The target is a Knr4/Smi1-like domain-containing protein from Pseudomonas.

Target sequence: MNFFIKIENRQNFTYPKEFINTISTTPPIDIEPWWFIVFEEGDVNSWYDTLKKLYPKRELIPFAKFNANDDIACFDGDDNSGNPKVLIIHAYASEGWEHHGSYNNFSEWLTKAIKTHQEWEEEE

Starting nanobody binder: EVQLLESGGGEVQPGGSLRLSCAASGFTFSTAIMSWYRQAPGKQREWVSVISTSGSNEYAESVKGRFTISRDNAKNTLYLQMSSLRAEDTAVYYCTSQVVEVAGVLTLEKYWGQGTLVTVKP

Backbone model:
């Protein structure tokens, strides 16, 4: 079925087209240490529910996690533009301390993730 | 058939500038993530820059501030504007594509051009 959150949790939220294209390839793009949640054993709805319990004042649509820590990349679910902001959430931080950064949209996050991957492969 | 053809390489003095072009065909250029790589003699190939479908970009630290990646989706062309060139920029420069749509099918096949040589000499 779906690599996406449940329809009842989507209201007016629309996944950006570039995200859909990126996760639709076979094989998926390698951006380690970032990993798209859709390719893990757990599903995105489990992470959605976890983040909603931890940070109930936010509408977080998780899509990637950082392998080396608790950082989760999330779309801002209250952004209905079809090109939502990306929020970096340090999962399990005390409420009010979870915000670890942001990007204007998926495209900006993705180019940074690609750069991070290149630097990670060349680590010396 | 996917084709990437680099051009614009040549000899230049230190501090000089060059503009590389990469003409693309055989795939939907506007949906591809495009990159430049380079390989200096005797060294491993290294990533230089990436540009997303919407024009967001990133650079290797060694070229940041000196190189500018851009794309013209109407012309199916990727560019690399190189300025303040140094001897260590001498390399064969390669255009690459990924997240490619061919005949309506999205694939993650990394396609490479044949390269264009940039030589920085006094």
């Amino acid at each position: 079925m779906n690599f996406f959150i449940k329809i009842e949790n989507r209201q007016n939220f629309t996944y950006p087209k570039e995200f859909i294209n990126t996760i639709s390839t076979t094989p998926p793009i390698d951006i380690e240490p970032w990993w798209f949640i859709v390719f893990e054993e757990g599903d995105v709805n489990s992470w959605y529910d976890t983040l909603k319990k931890l940070y109930p004042k936010r509408e977080l649509i998780p899509f990637a996690k950082f392998n080396a820590n608790d950082d989760i990349a999330c779309f801002d679910g209250d952004d209905n533009s079809g090109n939502p902001k990306v929020l970096i959430i340090h999962a399990y931080a005390s409420e009010g301390w979870e915000h670890h950064g942001s990007y204007n949209n998926f495209s900006e996050w993705l180019t940074k993730a690609i750069k991070t991957h290149q630097e990670w492969e060349e680590e010396e | 058939e996917v084709q990437l053809l680099e051009s614009g390489g040549g000899e230049v003095q230190p501090g000089g500038s060059l503009r590389l072009s990469c003409a693309a065909s055989g795939f939907t250029f506007s949906t591809a993530i495009m990159s430049w790589y380079r390989q200096a003699p005797g060294k491993q190939r290294e990533w230089v820059s990436v540009i997303s479908t919407s024009g967001s970009n990133e650079y290797a630290e060694s070229v940041k501030g000196r190189f500018t990646i851009s794309r013209d989706n109407a012309k199916n062309t990727l560019y690399l504007q190189m300025s303040s060139l140094r001897a260590e920029d001498t390399a064969v420069y390669y255009c690459t594509s990924q997240v490619v749509e061919v005949a309506g099918v999205l694939t993650l096949e990394k396609y490479w051009g044949q390269g264009t040589l940039v030589t920085v000499k006094p």

All structures and changes in binding described here come from computation, with none measured experimentally.

## Candidate 1: positions 50 and 53

Changing the binder's valine 50 to serine and threonine 53 to histidine sends computed binding far down. In the starting design, which remains the reference, these CDR2 residues touch target helices: Val50 rests against Thr111 and Ile114, and Thr53 against Glu18. The candidate has no reliable pose, so lost hydrophobic packing and crowding by histidine are only possible causes.

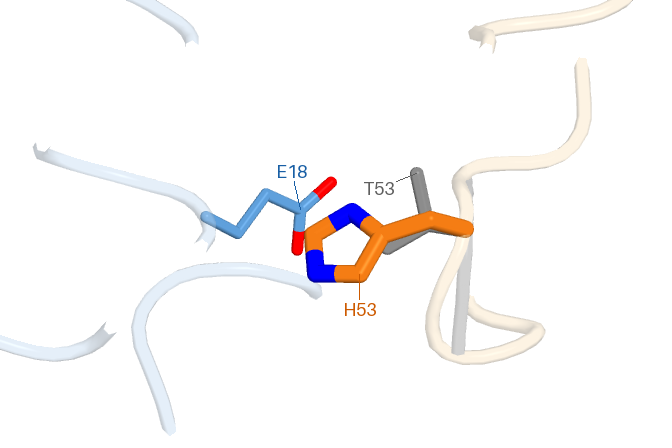
Threonine 53 to histidine, overlaid on the reference pose beside target Glu18, with the old side chain gray, the new one orange and the target blue. Dashes in these pictures mark polar contacts in a single prediction; the description keeps to bonds found in a majority of the models.

## Candidate 2: position 56

With serine 56 to alanine in CDR2, the candidate scores above the reference and replaces it. Both side chains lie against target Ser107 and Glu108, so the contacts leave the gain unexplained. Alanine may avoid the cost of partly burying a hydroxyl.

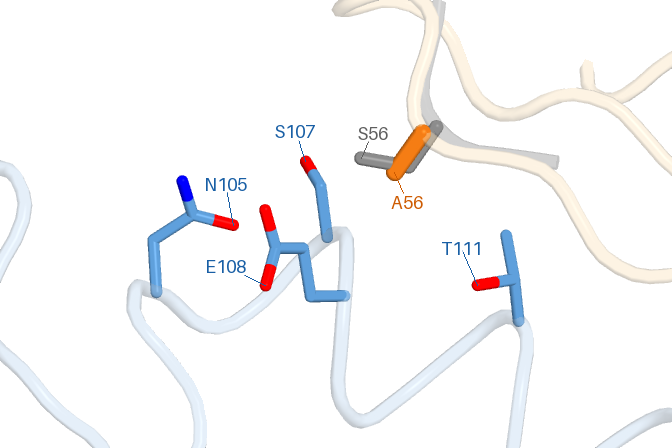
Serine 56 to alanine, near target Asn105, Ser107, Glu108 and Thr111.

## Candidate 3: positions 53 and 108

Predicted affinity is higher with threonine 53 to glutamine and leucine 108 to tyrosine, and both edits carry forward. Gln53 keeps the packing and backbone hydrogen bond with target Glu18, though threonine's other hydrogen bond goes. In CDR3, Leu108 touches target Pro27 and Ile29, whereas Tyr108 spreads across Thr25, Pro28, Ile29 and Asp30 and bonds backbone to backbone with Thr26.

Elsewhere, binder Trp47 and Ser54 gain hydrogen bonds to target Glu122 and Glu18, respectively. Broader coverage of the target loop may help, but neither edit is tested alone.

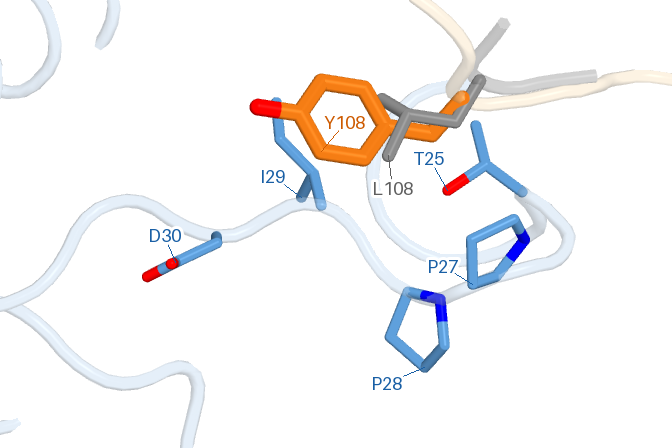
Leucine 108 to tyrosine, beside target Thr25 and Pro27 through Asp30.

## Candidate 4: position 54

Serine 54 to arginine scores far below the reference and is dropped. The small CDR2 serine hydrogen-bonds to target Glu18 and Ser107. Arginine could in principle pair with the glutamate, yet no dependable complex emerges. Its bulky, charged tip may fit poorly here.

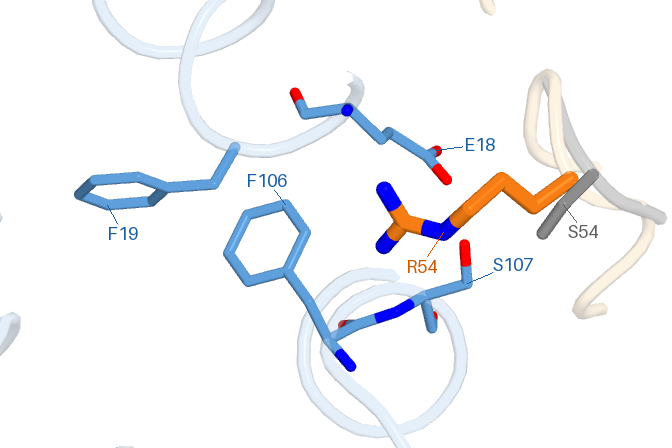
Serine 54 to arginine, placed on the reference pose near target Glu18, Phe19, Phe106 and Ser107.

## Candidate 5: positions 52 and 108

Serine 52 to histidine with tyrosine 108 to isoleucine gives much lower predicted affinity, so the reference stays. Binder Ser52 only grazes target Glu18, Ser107 and Thr111, while Tyr108 covers the target loop. A rigid ring might crowd the first site, or a branched side chain might suit the second poorly. The modelled pose is too uncertain to tell.

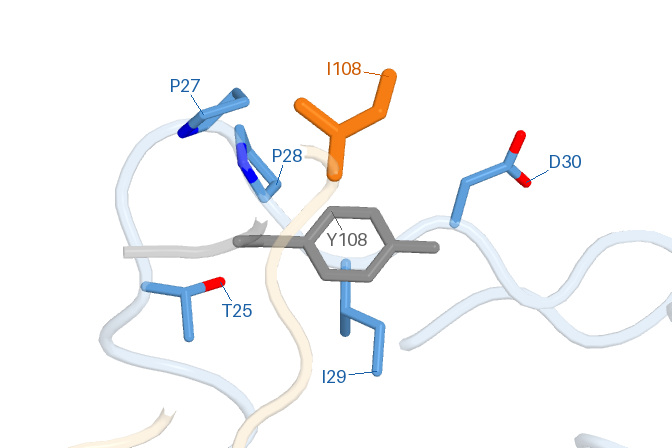
Tyrosine 108 to isoleucine, overlaid on the reference pose by target Thr25 and Pro27 through Asp30.

## Candidate 6: positions 57 and 58

Two CDR2 edits, asparagine 57 to serine and glutamate 58 to leucine, bring computed binding down sharply, and neither is kept. Binder Asn57 hardly reaches target Thr111, but Glu58 lies against Thr111, Lys112 and Lys115 and forms a salt bridge with the last. Losing a negative charge beside two lysines is a plausible cause, although the candidate cannot be placed reliably.

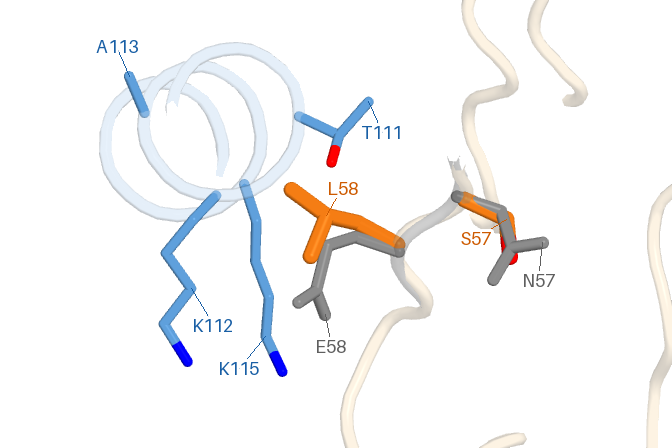
Glutamate 58 to leucine and asparagine 57 to serine, on the reference pose near target Thr111, Lys112 and Lys115.

## Candidate 7: positions 58 and 108

Combining glutamate 58 to aspartate with tyrosine 108 to asparagine scores about level with the reference, which stands. The shorter Asp58 loses packing against target Lys112 but forms salt bridges with both Lys112 and Lys115, suggesting that charge matters more than length. Binder Asn108 gives up the target's Asp30 and Thr26, yet still touches Thr25, Pro28 and Ile29 and hydrogen-bonds to the Pro28 backbone.

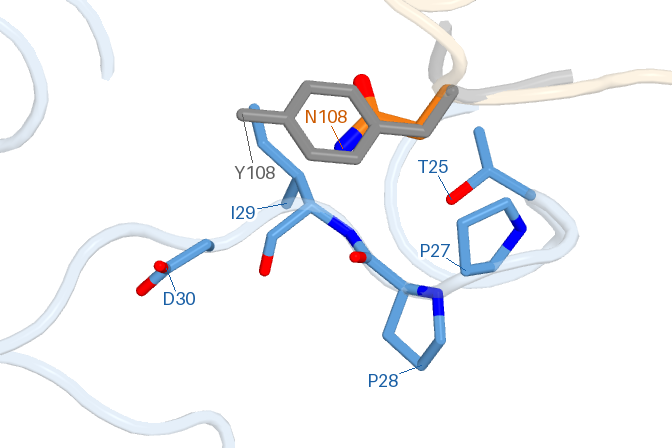
Tyrosine 108 to asparagine, with target Thr25 and Pro27 through Asp30.

## Candidate 8: positions 59 and 98

With tyrosine 59 to asparagine and glutamine 98 to methionine, computed binding goes up, making this the reference. In CDR2, position 59 keeps its backbone hydrogen bond to target Lys115. In CDR3, Gln98 has no lasting target contact, whereas Met98 settles against target Ile29 and Ile114. Binder Tyr108 also picks up target Pro27. A flexible, nonpolar side chain meeting two isoleucines could explain the gain, though the edits arrive together.

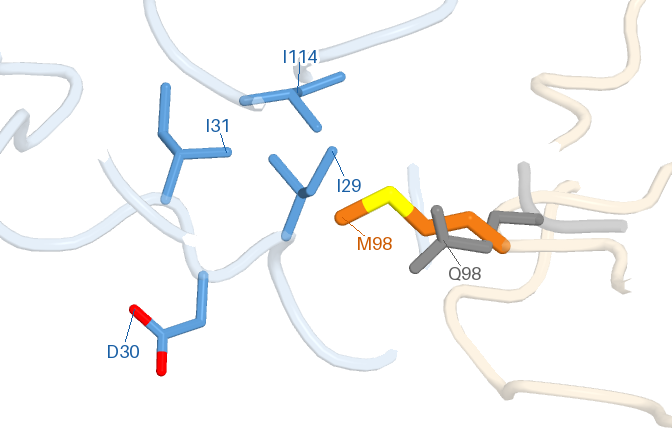
Glutamine 98 to methionine, among target Ile29, Asp30, Ile31 and Ile114.

## Candidate 9: position 54

Serine 54 to methionine leaves predicted affinity essentially unchanged and is not adopted. Hydrogen bonds to target Glu18 and Ser107 give way to packing against Glu18, which may compensate. Since this long side chain is tolerated, length or lost hydrogen bonds alone seem unlikely to explain the arginine result.

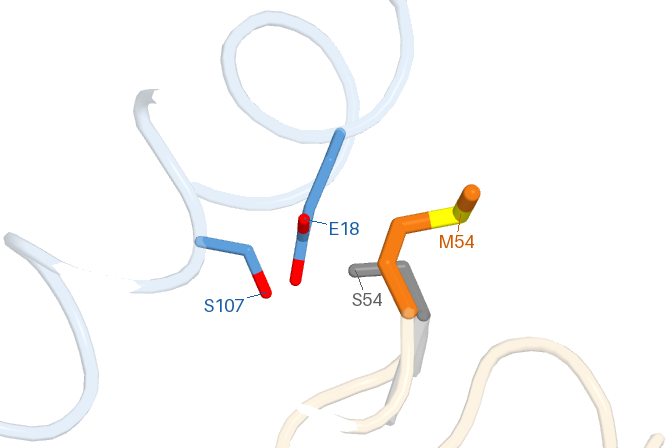
Serine 54 to methionine, beside target Glu18 and Ser107.

## Candidate 10: positions 58 and 98

The candidate carrying glutamate 58 to glutamine and methionine 98 to valine scores far below the reference and is set aside. Neutral glutamine cannot reproduce the salt bridges to target Lys112 and Lys115, and valine may be too short to reach target Ile29 and Ile114. Either loss could matter, and there is no trustworthy pose to examine.

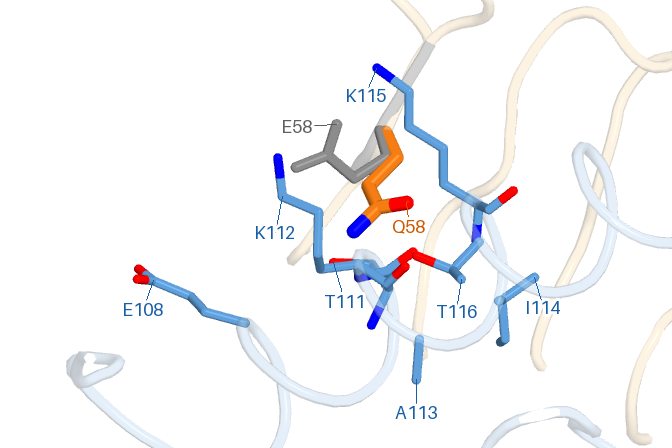
Glutamate 58 to glutamine, superimposed on the reference pose near target Thr111, Lys112 and Lys115.

## Candidate 11: positions 52 and 59

Computed binding holds roughly steady after serine 52 to leucine and asparagine 59 to tyrosine, leaving the reference in place. Leu52 trades hydrogen bonds with target Glu18 and Ser107 for packing against them, Leu110 and Thr111. Binder Tyr59 retains the backbone bond to target Lys115. Losses elsewhere, including binder Glu58's salt bridge to that lysine, may offset the added packing.

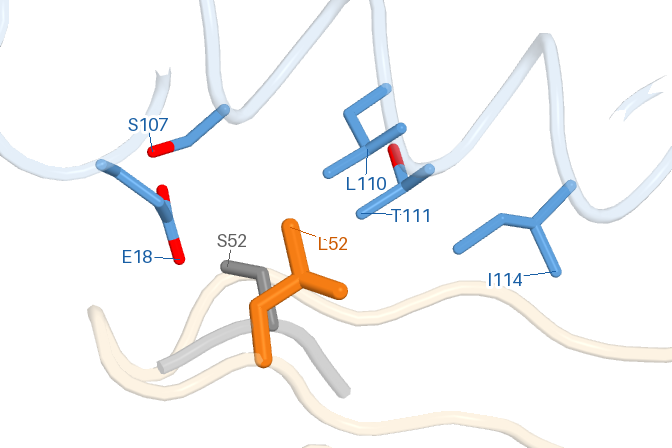
Serine 52 to leucine, among target Glu18, Ser107, Leu110, Thr111 and Ile114.

## Candidate 12: positions 54 and 108

Predicted affinity is far lower with serine 54 to aspartate and tyrosine 108 to phenylalanine, and both are discarded. Aspartate would put a negative charge beside target Glu18, where serine makes a hydrogen bond. Phenylalanine lacks the hydroxyl that probably links Tyr108 to the backbone of target Asp30. Without a convincing pose, both explanations remain tentative.

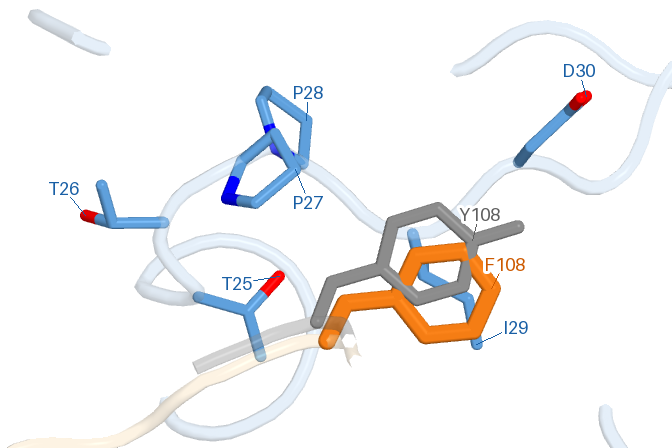
Tyrosine 108 to phenylalanine, alongside target Thr25 through Asp30.

## Candidate 13: position 56

Alanine 56 to phenylalanine scores below the reference, so alanine stays. The ring keeps the contacts with target Ser107 and Glu108 and adds Asn105. However, binder Val50 loses target Thr111, and binder Gln53 loses hydrogen bonds to target Glu18 and Asn21. The extra bulk appears to displace neighboring parts of CDR2.

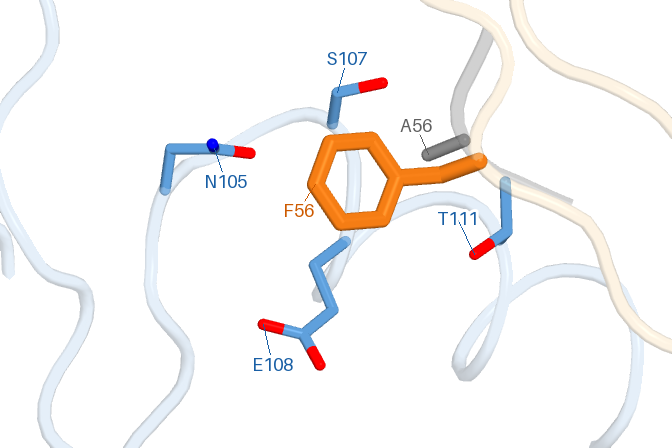
Alanine 56 to phenylalanine, near target Asn105, Ser107, Glu108 and Thr111.

## Candidate 14: positions 107 and 108

In CDR3, threonine 107 to histidine plus tyrosine 108 to isoleucine takes computed binding far down, and the reference is retained. Binder Thr107 merely brushes target Thr25 and Thr26, while Tyr108 supplies both packing and hydrogen bonds along that loop. Both Ile108 candidates lack a reliable pose, which casts suspicion on isoleucine, though each carries another edit.

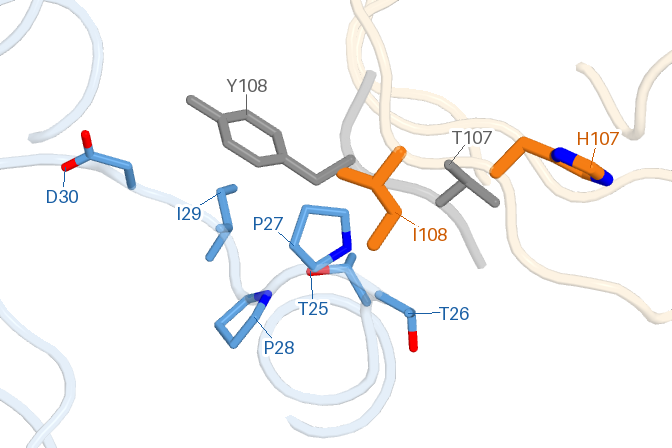
Tyrosine 108 to isoleucine and threonine 107 to histidine, on the reference pose beside target Thr25 through Asp30.

## Candidate 15: positions 33 and 108

Isoleucine 33 to leucine with tyrosine 108 to histidine scores about the same as the reference and does not replace it. In CDR1, either residue 33 only skims target Leu110 and Ile114. His108 keeps just the packing against target Thr25 and Ile29, and several hydrogen bonds disappear across the interface. New contacts may compensate: binder Trp47 meets target Ile114, and binder Val99 meets target Asn21 and Thr22.

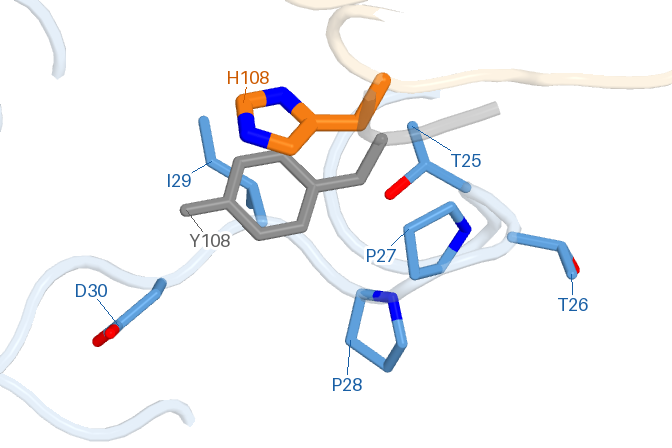
Tyrosine 108 to histidine, next to target Thr25 through Asp30.

## Candidate 16: positions 52 and 59

After serine 52 to threonine and asparagine 59 to tyrosine, predicted affinity is little changed, and neither edit carries forward. Thr52 keeps the hydrogen bond to target Ser107 but loses the one to Glu18. Binder position 59 again holds its backbone bond to target Lys115, suggesting that its side chain matters little.

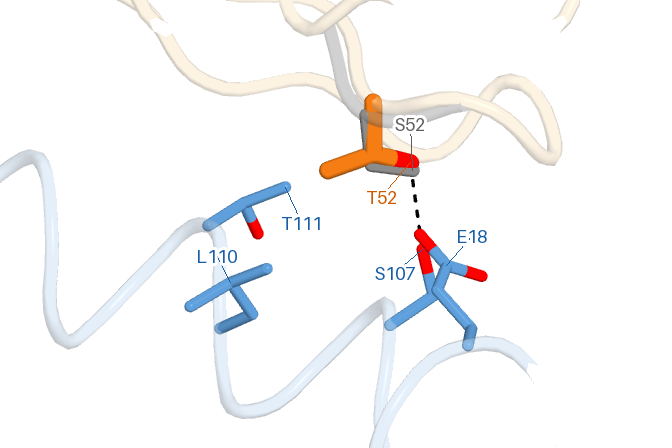
Serine 52 to threonine, with target Glu18, Ser107, Leu110 and Thr111.

## What the predictions favor

Candidate 8 is the best overall and scores far above the start, with a confidently modelled interface. It carries Gln53, Ala56, Asn59, Met98 and Tyr108.

Final sequence: EVQLLESGGGEVQPGGSLRLSCAASGFTFSTAIMSWYRQAPGKQREWVSVISQSGANENAESVKGRFTISRDNAKNTLYLQMSSLRAEDTAVYYCTSMVVEVAGVLTYEKYWGQGTLVTVKP

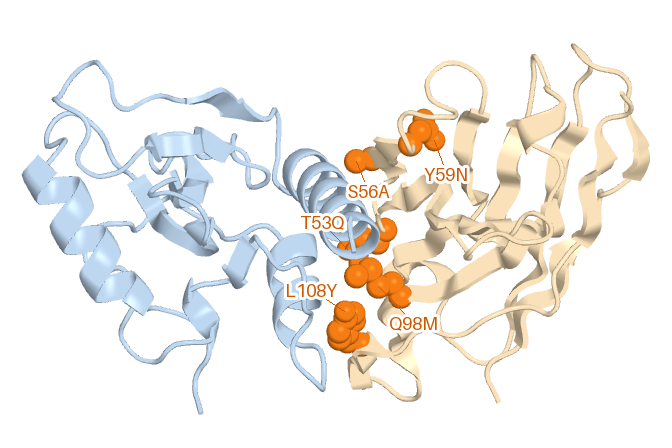
The final complex, with the target pale blue, the binder pale orange and side chains that differ from the start as orange spheres.

The predictions favor a binder that spans the target's helices and its loop from Thr25 to Asp30. Along the helices, they favor an acidic residue 58 facing target Lys112 and Lys115, a small alanine at 56, and polar residues at 52 to 54 around target Glu18, although Leu52 and Met54 are tolerated. Binder Trp47 and Val50 supply further packing. In CDR3, the favored combination has nonpolar Met98 against target Ile29 and Ile114, and Tyr108 along the loop. Candidates with asparagine or histidine at 108, which can also hydrogen-bond, score comparably.

The predictions argue against arginine at 54 and a bulky ring at 56. Less certainly, because the evidence comes from paired edits, they disfavor a neutral residue 58, aspartate at 54, isoleucine or phenylalanine at 108, smaller side chains at 50 or 98, and histidine at 52, 53 or 107.